# An antibody Fv on the helical face of RelE

The starting design is an antibody Fv, with a heavy chain (HC) and a light chain (LC), set against a helix and a neighboring strand of the addiction module toxin RelE from unclassified Acidobacteriota.

Target sequence: MSWTVSYTETAAKAIRKLDPQVKARVRAAIDALREDPHRGKSLQLTLKGLYSWRTGDWRILYRIEAQKIQILVITVGHRREVYDRIRELLK

Starting design: VH: QVQLVQSGAEVQKPGASVKVSCKASGYTFTSNLINWVRQATGQGLEWMGWMDLKYGDTGYAQKFQGRVTLTRNTSISTAYMELTSLRSEDTAVYYCATSQYDIETDSFYMAYWGQGTLVTVSS VL: DIQLTQSPSSLSASVGDSVTITCRASQGISSYLAWYQQRPGKVPEVLIYAANRLQSGVPSRFSGSGSGTDFTLTISSLQPEDVATYYCQKTGGSPNTFGQGTRLEIK

Predicted structure:
């Protein structure tokens, strides 16, 4: 019983821009998260309510929408930049 | 259970092309990556490239860039490898293999291999 | 372009011996390395992934270690069925390069 995945416009655009090798890795990680999205790191403070999953040097930021049995991918980015970018996007 | 079934052996002349098919069945949604690997008689494994069967993205080893083309037909879960301008050095067994992804280690490995397709290039 | 160099290229050992095969990457690859066994006339089969994780169904006499650039495969208490060529592979993205292989024979 797998969770469904949906993407924000921001996440979809971010994934489309990735090099093919990184894109394949990110997609594999997201697909694997469908089995148990609570495996990700629950974020705190200004990012409370989001989860983060690491794959290589990349981070997948997402929400768990339990009512819908759904993962909403908010964005994907390089570990050096992704948290600053998401903080700006949220404010 | 995942099975990869490849097309039969081929004999080709130098300068011709060959297209090998690899049909996936029993495939779970843990990874859609199909790799192509060749092995000449008595030689080691040589990675040629990969394709994401679901999305169509490809990557090629530098040695084969320009001579190999990977394609697929998603409706029948089949990947194809076409190698052009064949030479005697291309005589080898050609394998397709799936990559499995293990989320715990964030790692890939080639878990399921096709039976291999012998391609012989002779005049 | 990451290159993987295995040592030795071939070795011969007796049943019951412990053998070690090394794989050296030309640049760091973290733990993104797998080991494969190819018995004569057979297709390759994965033994180890993530440098040190034993694949299901593989005998515990096989083990892997290392990270970064230096990796080892160890076979303890060698058995006759271990006659094969062993390959390391960098995994997880293009290129998914193989080492040149290590041929293991009994005696």
């Amino acid at each position: 019983m797998s969770w469904t995945v949906s993407y924000t416009e921001t996440a979809a655009k971010a994934i489309r821009k990735l090099d093919p090798q990184v894109k394949a890795r990110v997609r594999a990680a997201i697909d694997a998260l469908r089995e148990d999205p609570h495996r990700g790191k629950s974020l705190q403070l200004t990012l409370k309510g989001l989860y983060s999953w690491r794959t290589g040097d990349w981070r997948i930021l997402y929400r768990i929408e339990a009512q819908k049995i759904q993962i909403l991918v908010i964005t994907v980015g390089h570990r050096r930049e992704v948290y600053d970018r998401i903080r700006e996007l949220l404010k | 259970q995942v099975q990869l079934v490849q097309s039969g052996a081929e004999v080709q002349k130098p300068g011709a092309s060959v297209k090998v098919s690899c049909k996936a069945s029993g495939y779970t949604f843990t990874s859609n990556l199909i790799n192509w690997v060749r092995q000449a008689t008595g030689q080691g494994l040589e990675w040629m490239g990969w394709m994401d069967l679901k999305y169509g993205d490809t990557g090629y080893a530098q040695k084969f860039q320009g001579r190999v083309t990977l394609t697929r037909n998603t409706s029948i879960s089949t990947a194809y490898m076409e190698l052009t301008s064949l030479r005697s050095e291309d005589t080898a067994v050609y394998y397709c293999a799936t990559s499995q992804y293990d989320i715990e280690t964030d790692s890939f490995y080639m878990a399921y291999w096709g039976q291999g397709t012998l391609v012989t290039v002779s005049s | 372009d990451i290159q993987l160099t295995q040592s030795p290229s071939s070795l011969s050992a007796s049943v019951g011996d412990s053998v070690t095969i090394t794989c050296r990457a030309s640049q760091g690859i973290s733990s993104y390395l797998a080991w494969y066994q190819q018995r004569p006339g057979k297709v390759p089969e994965v033994l180890i992934y993530a440098a040190n994780r034993l694949q299901s169904g593989v005998p515990s006499r096989f083990s892997g270690s290392g990270s970064g650039t230096d990796f080892t495969l160890t076979i303890s208490s060698l058995q006759p069925e271990d006659v094969a060529t062993y390959y390391c592979q960098k995994t997880g993205g293009s290129p998914n390069t193989f080492g040149q292989g290590t041929r293991l024979e009994i005696k």

Every structure and outcome here comes from a computational prediction, and none has been confirmed by experiment. Numbering is sequential along each chain. Binder residues carry HC or LC, and all others belong to the target.

HC Trp50 lies against Pro20, Gln21 and Ala24 at the start of the helix, with LC Ser94 on Gln21 and HC Leu33 on Ala24. HC Tyr55 and HC Asp57 meet Arg27, the latter through a salt bridge. HC CDR3 covers the helix from Arg25 to Leu33 and reaches across to the strand.

## The HC loops along the helix

The first mutant has phenylalanine in place of HC Tyr55, isoleucine in place of LC Tyr32 and alanine in place of LC Gly92. The original residues respectively rest on Arg27, graze Arg25 and Gly56, and form a backbone hydrogen bond to Arg25. The model says the combination greatly weakens the interface. No reliable pose emerges, and the three effects cannot be separated.

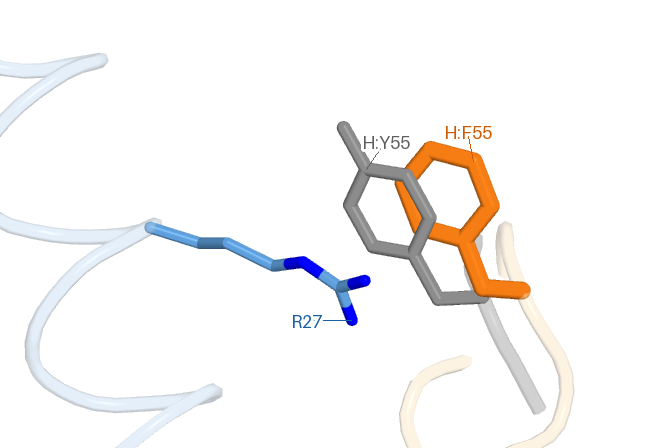
Phenylalanine in place of HC Tyr55 beside Arg27, overlaid on the earlier pose, with the old side chain gray, the new one orange and target residues blue. Here and below, any dashes link polar atoms that lie close in one sampled model; only those that persist from model to model count as bonds in the text.

The next mutant has isoleucine in place of HC Phe29, serine in place of HC Glu104 and tyrosine in place of HC Asp106. HC Phe29 contacts Asp31, and HC Glu104 skims Arg39. HC Asp106 holds Arg25 by a salt bridge and a backbone hydrogen bond, and also hydrogen-bonds to Thr55 and the Gly56 backbone. The predicted interface rates far below the baseline, the best design so far, and has no settled geometry. Losing the aspartate's polar network is a plausible cause, though not an isolated one.

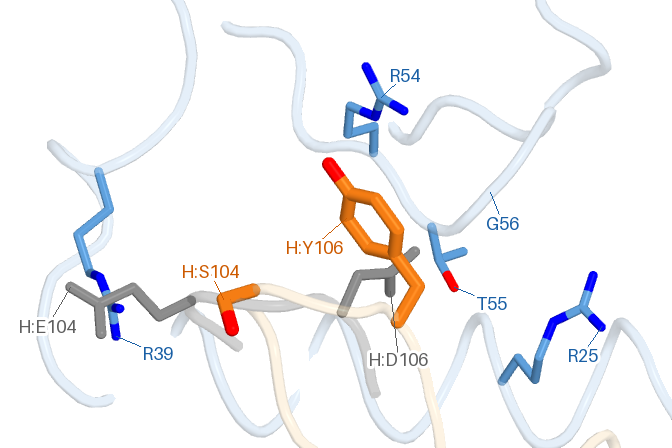
Tyrosine in place of HC Asp106 and serine in place of HC Glu104, with Arg25, Arg39, Thr55 and Gly56.

Serine in place of HC Thr58 comes with alanine in place of HC Tyr101 and arginine in place of LC Tyr32. HC Thr58 just reaches Pro20, HC Tyr101 covers Ala28, Ala29 and Ala32, and LC Tyr32 borders Arg25. Following these substitutions, the complex is predicted to be much less stable, its arrangement uncertain. Uncovering the alanines or bringing a positive charge near Arg25 could each contribute.

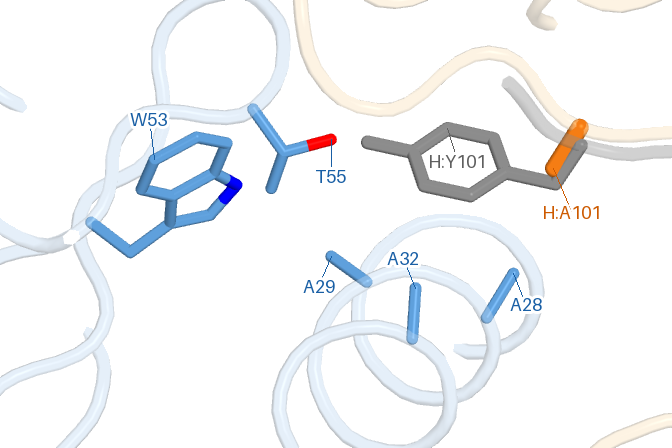
Alanine in place of HC Tyr101, overlaid on the earlier pose near Ala28, Ala29 and Ala32.

Another mutant has glycine in place of HC Ile103, aspartate in place of HC Phe108 and alanine in place of LC Gln55. HC Ile103 nestles among Ala32, Leu33, Arg39 and Trp53, HC Phe108 lies on Arg25 and Ala28, and LC Gln55 has no lasting target contact. With these changes, the target is expected to be engaged far worse than by the baseline. The pose is unresolved, perhaps because two nonpolar contacts disappear together.

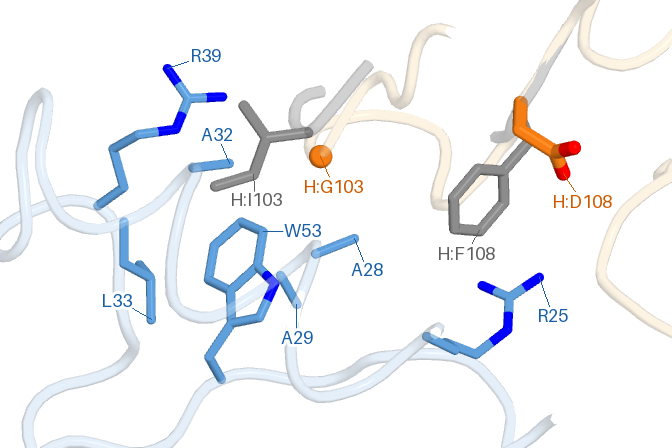
Glycine in place of HC Ile103 and aspartate in place of HC Phe108, overlaid on the earlier pose with Arg25, Ala28, Ala32 and Trp53.

Aspartate in place of HC Tyr55 changes only the ring that rests on Arg27. This mutant is predicted to be a much weaker binder than the baseline and finds no dependable placement. Although a carboxylate could pair with arginine, charge apparently cannot replace the broad aromatic surface.

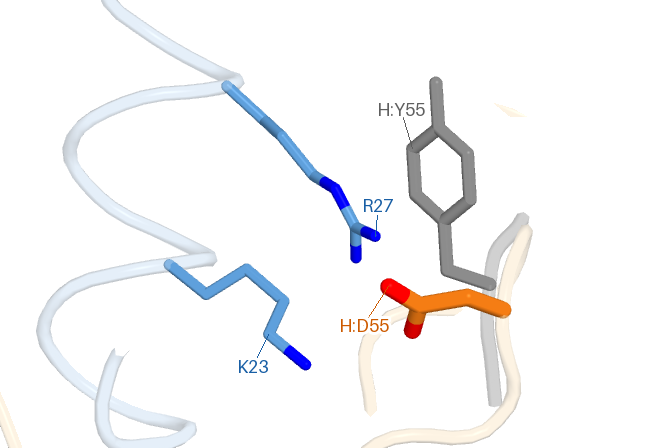
Aspartate in place of HC Tyr55, overlaid on the earlier pose with Lys23 and Arg27.

Aspartate in place of HC Tyr101 makes the same exchange over Ala28, Ala29 and Ala32. Relative to the baseline, it seems in the model to strongly disfavor complex formation. No clear pose remains, probably because alanine methyl groups suit a ring and offer nothing to a buried charge.

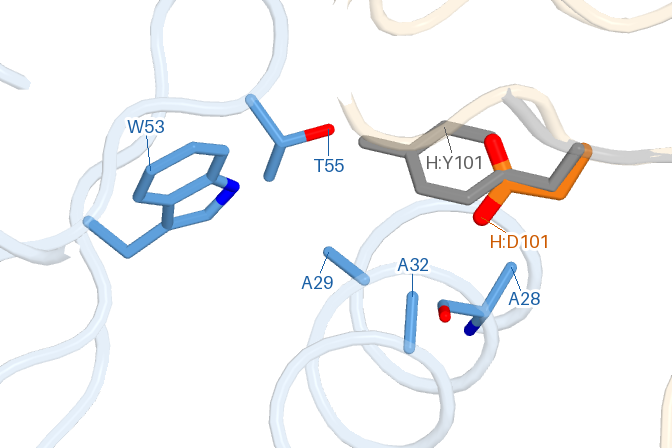
Aspartate in place of HC Tyr101, overlaid on the earlier pose with Ala28, Ala29 and Ala32.

Tryptophan in place of HC Tyr101 is combined with alanine in place of HC Phe108 and glycine in place of LC Tyr32. Between them, the original rings cover the alanine patch and flank Arg25. The model indicates a greatly weakened interface, without a trustworthy pose. Since two rings vanish as the third grows, the effect of tryptophan alone remains unknown.

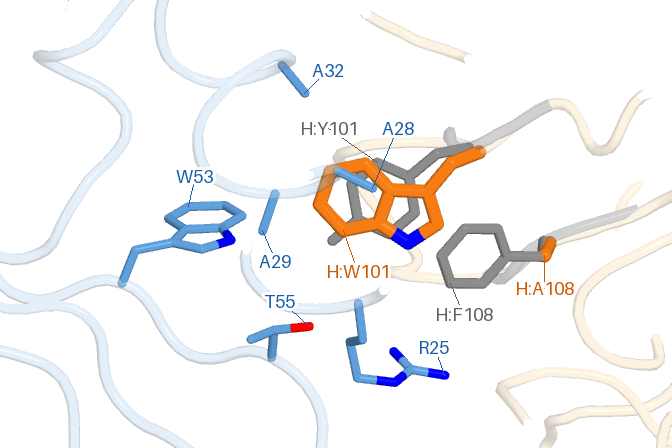
Tryptophan in place of HC Tyr101 and alanine in place of HC Phe108, overlaid on the earlier pose with Arg25, Ala28, Ala29 and Ala32.

## The Gln21 edge and the base of HC CDR3

Asparagine in place of LC Ser94 alters a CDR3 residue that touches Gln21. The computed interface rates better than the baseline, and the substitution is carried forward. LC Asn94 still lies against Gln21. Its longer amide side chain may fit the glutamine better, but no new hydrogen bond appears to explain the gain.

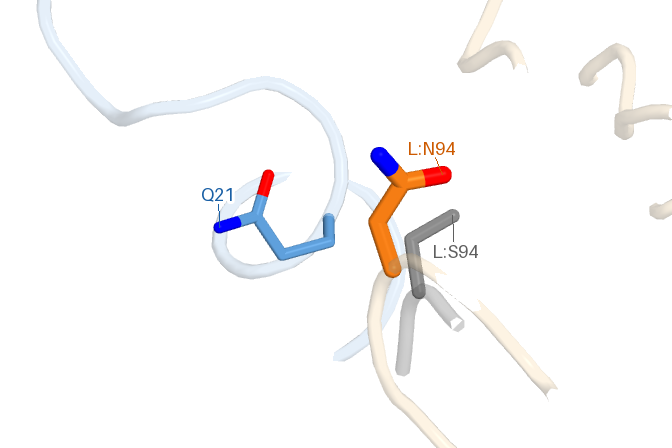
Asparagine in place of LC Ser94, beside Gln21.

Threonine in place of HC Ser99 adds a methyl group at a position with no persistent target contact. Following this substitution, the modelled complex is less stable, so the baseline stands. HC Thr99 also stays off the target, but a baseline salt bridge between HC Asp52 and Arg27 is lost. This suggests an indirect effect that may depend on the surrounding residues.

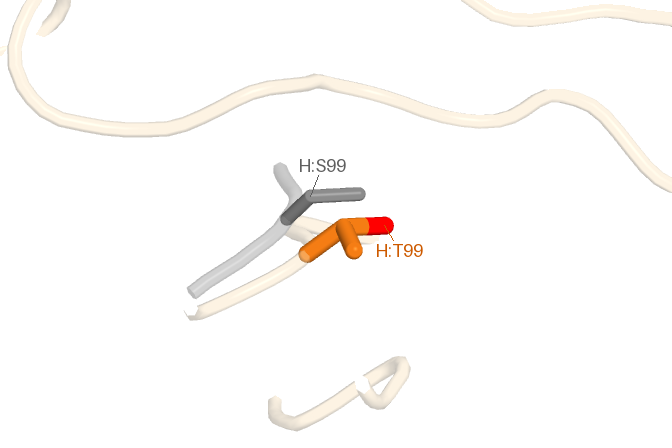
Threonine in place of HC Ser99, with no target residue near enough to be drawn.

## Arg27 and the groove beside the helix

Methionine in place of HC Tyr55 puts a flexible nonpolar chain where the ring meets Arg27. With methionine there, predicted engagement of the target is far worse than in the baseline, and the pose is uncertain. Taken with the aspartate result, this suggests that neither hydrophobicity nor charge substitutes for tyrosine's flat, hydroxyl-bearing ring.

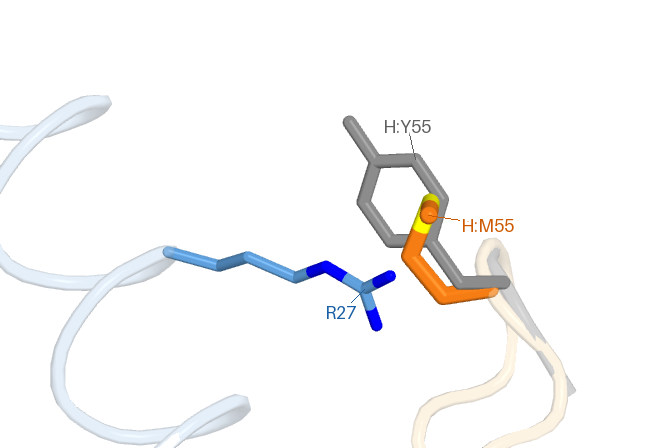
Methionine in place of HC Tyr55, overlaid on the earlier pose beside Arg27.

The next mutant has tyrosine in place of HC Phe29, proline in place of HC Leu33 and glycine in place of HC Asp106. In this baseline HC Phe29 only brushes Asp31, HC Leu33 covers Ala24, and HC Asp106 links Arg25, Thr55 and Gly56. The mutant is expected to be a far weaker binder and has no convincing pose. Proline may distort CDR1 and glycine removes the carboxylate, but their shares are unknown.

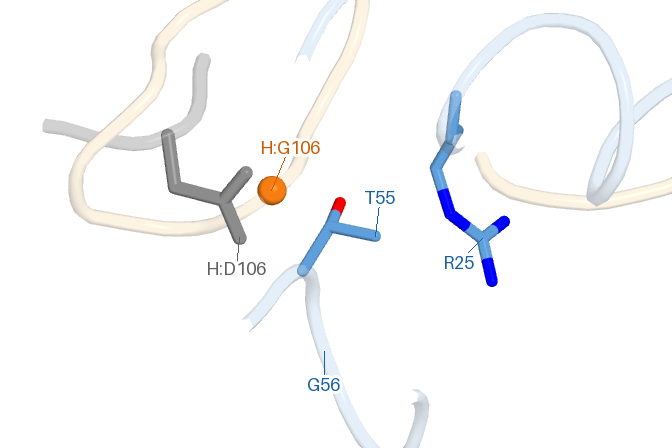
Glycine in place of HC Asp106, with Arg25, Thr55 and Gly56.

Valine in place of HC Ile103 trims one carbon from the side chain seated among Ala32, Leu33, Arg39 and Trp53. Relative to the baseline, this is predicted to disfavor complex formation sharply. The binder is no longer placed reliably, which suggests that the groove needs isoleucine's full reach.

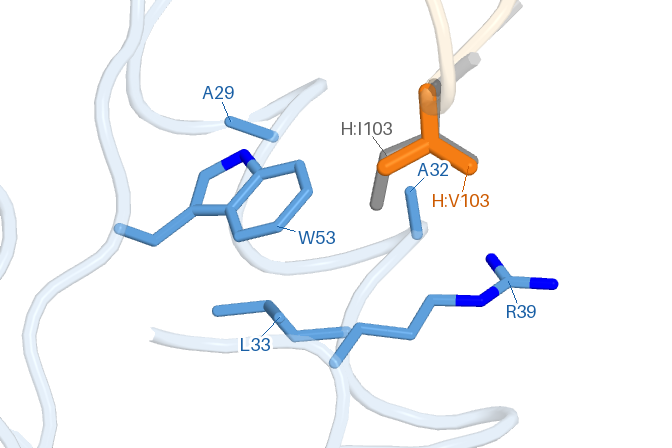
Valine in place of HC Ile103, among Ala29, Ala32, Leu33, Arg39 and Trp53.

## The CDR3 loops around Arg25

Leucine in place of LC Gly92 adds a side chain where the backbone hydrogen-bonds to Arg25. The model says this strengthens the interface, and the mutant becomes the baseline. LC Leu92 lacks that hydrogen bond and makes only glancing contact with Arg25 and Gly56, so the contacts do not explain the improvement.

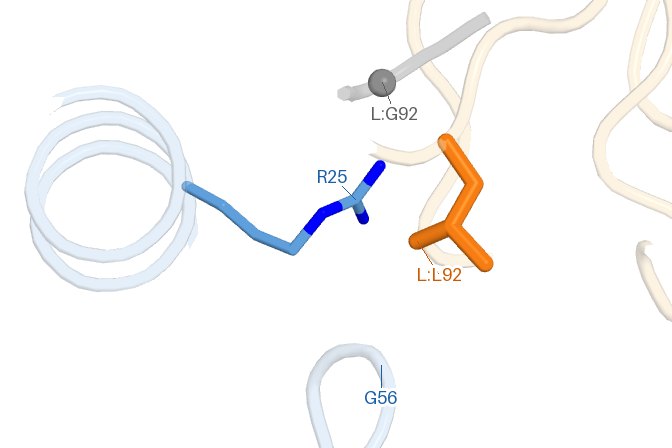
Leucine in place of LC Gly92 near Arg25 and Gly56, with the earlier binder overlaid on the new pose.

Threonine in place of HC Ser99 now returns, alongside glutamate in place of HC Met110 and glycine in place of LC Leu92. Neither HC residue contacts the target consistently, while the leucine skims Arg25 and Gly56. The predicted interface rates above the baseline, and all three substitutions are kept. LC Gly92 regains its backbone hydrogen bond, LC Tyr32 settles against Arg25, and both HC positions still lack steady contact.

This mutant differs from the earlier, unfavorable HC Thr99 mutant only by HC Glu110. The glutamate therefore appears helpful, at least in threonine's company, perhaps by adjusting how HC CDR3 sits against the LC.

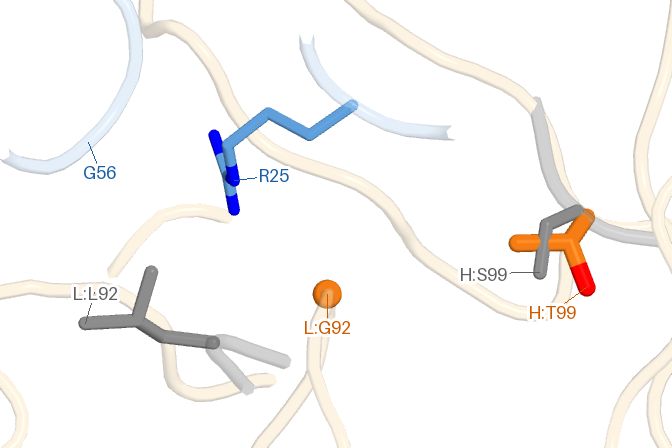
Glycine in place of LC Leu92 and threonine in place of HC Ser99, with Arg25 and Gly56.

## The surface over Ala24 and Ala28

Threonine in place of HC Leu33 shortens the side chain covering Ala24 and adds a hydroxyl. Following this substitution, the computed complex is much less stable and has no well-defined pose. The small alanine probably needs a longer, nonpolar partner to reach it.

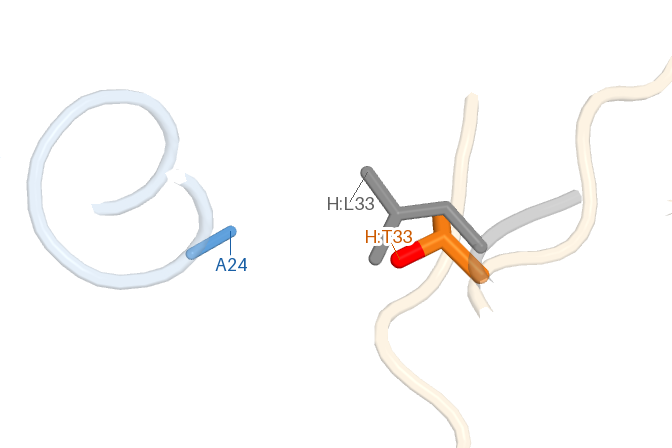
Threonine in place of HC Leu33, beside Ala24.

Tyrosine in place of HC Phe108 adds a hydroxyl to the ring lying on Arg25 and Ala28. With tyrosine present, the target is predicted to be engaged far worse than by the baseline. No firm pose results, possibly because the hydroxyl finds neither room nor a hydrogen-bond partner.

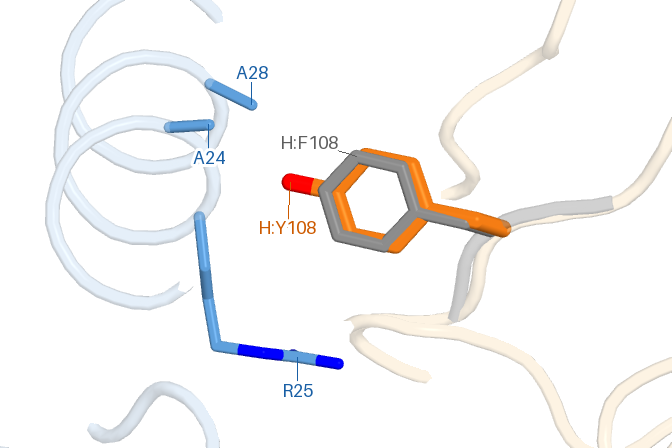
Tyrosine in place of HC Phe108, overlaid on the earlier pose with Ala24, Arg25 and Ala28.

## The interface as a whole

The best design carries HC Thr99, HC Glu110 and LC Asn94. Its interface is modelled with confidence and predicted to be far better than the starting one.

Final design: VH: QVQLVQSGAEVQKPGASVKVSCKASGYTFTSNLINWVRQATGQGLEWMGWMDLKYGDTGYAQKFQGRVTLTRNTSISTAYMELTSLRSEDTAVYYCATTQYDIETDSFYEAYWGQGTLVTVSS VL: DIQLTQSPSSLSASVGDSVTITCRASQGISSYLAWYQQRPGKVPEVLIYAANRLQSGVPSRFSGSGSGTDFTLTISSLQPEDVATYYCQKTGGNPNTFGQGTRLEIK

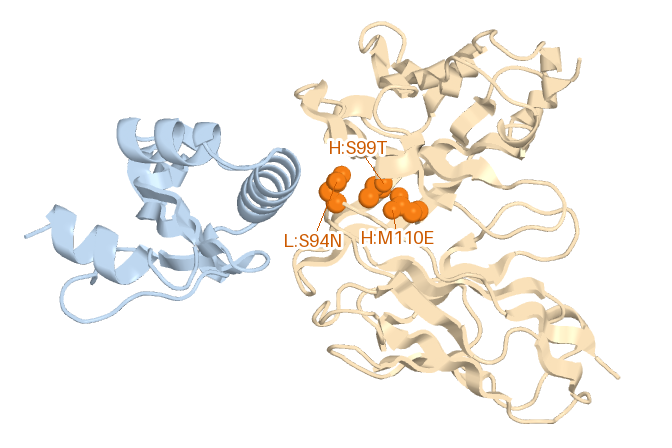
The whole final complex, with the target pale blue, the binder pale orange and side chains that differ from the start as orange spheres.

The predictions favor a closely fitted HC surface: leucine at HC 33 over Ala24, tyrosine at HC 55 against Arg27, tyrosine at HC 101 on the alanine patch, isoleucine at HC 103 beside Trp53, and phenylalanine at HC 108 on Arg25 and Ala28. HC Asp106 supplies the polar network around Arg25, although it is never varied alone. HC Trp50 and HC Asp57 keep their contacts but go untested.

Predicted gains lie at the rim and behind the contacts, with asparagine at LC 94 and glutamate at HC 110 accompanying HC Thr99. In that setting LC Gly92 bonds to Arg25, and LC Tyr32 lies on Arg25 and hydrogen-bonds to the Gly56 backbone. The predictions argue against shortening the central packing residues or making them more polar, even by one carbon or one hydroxyl.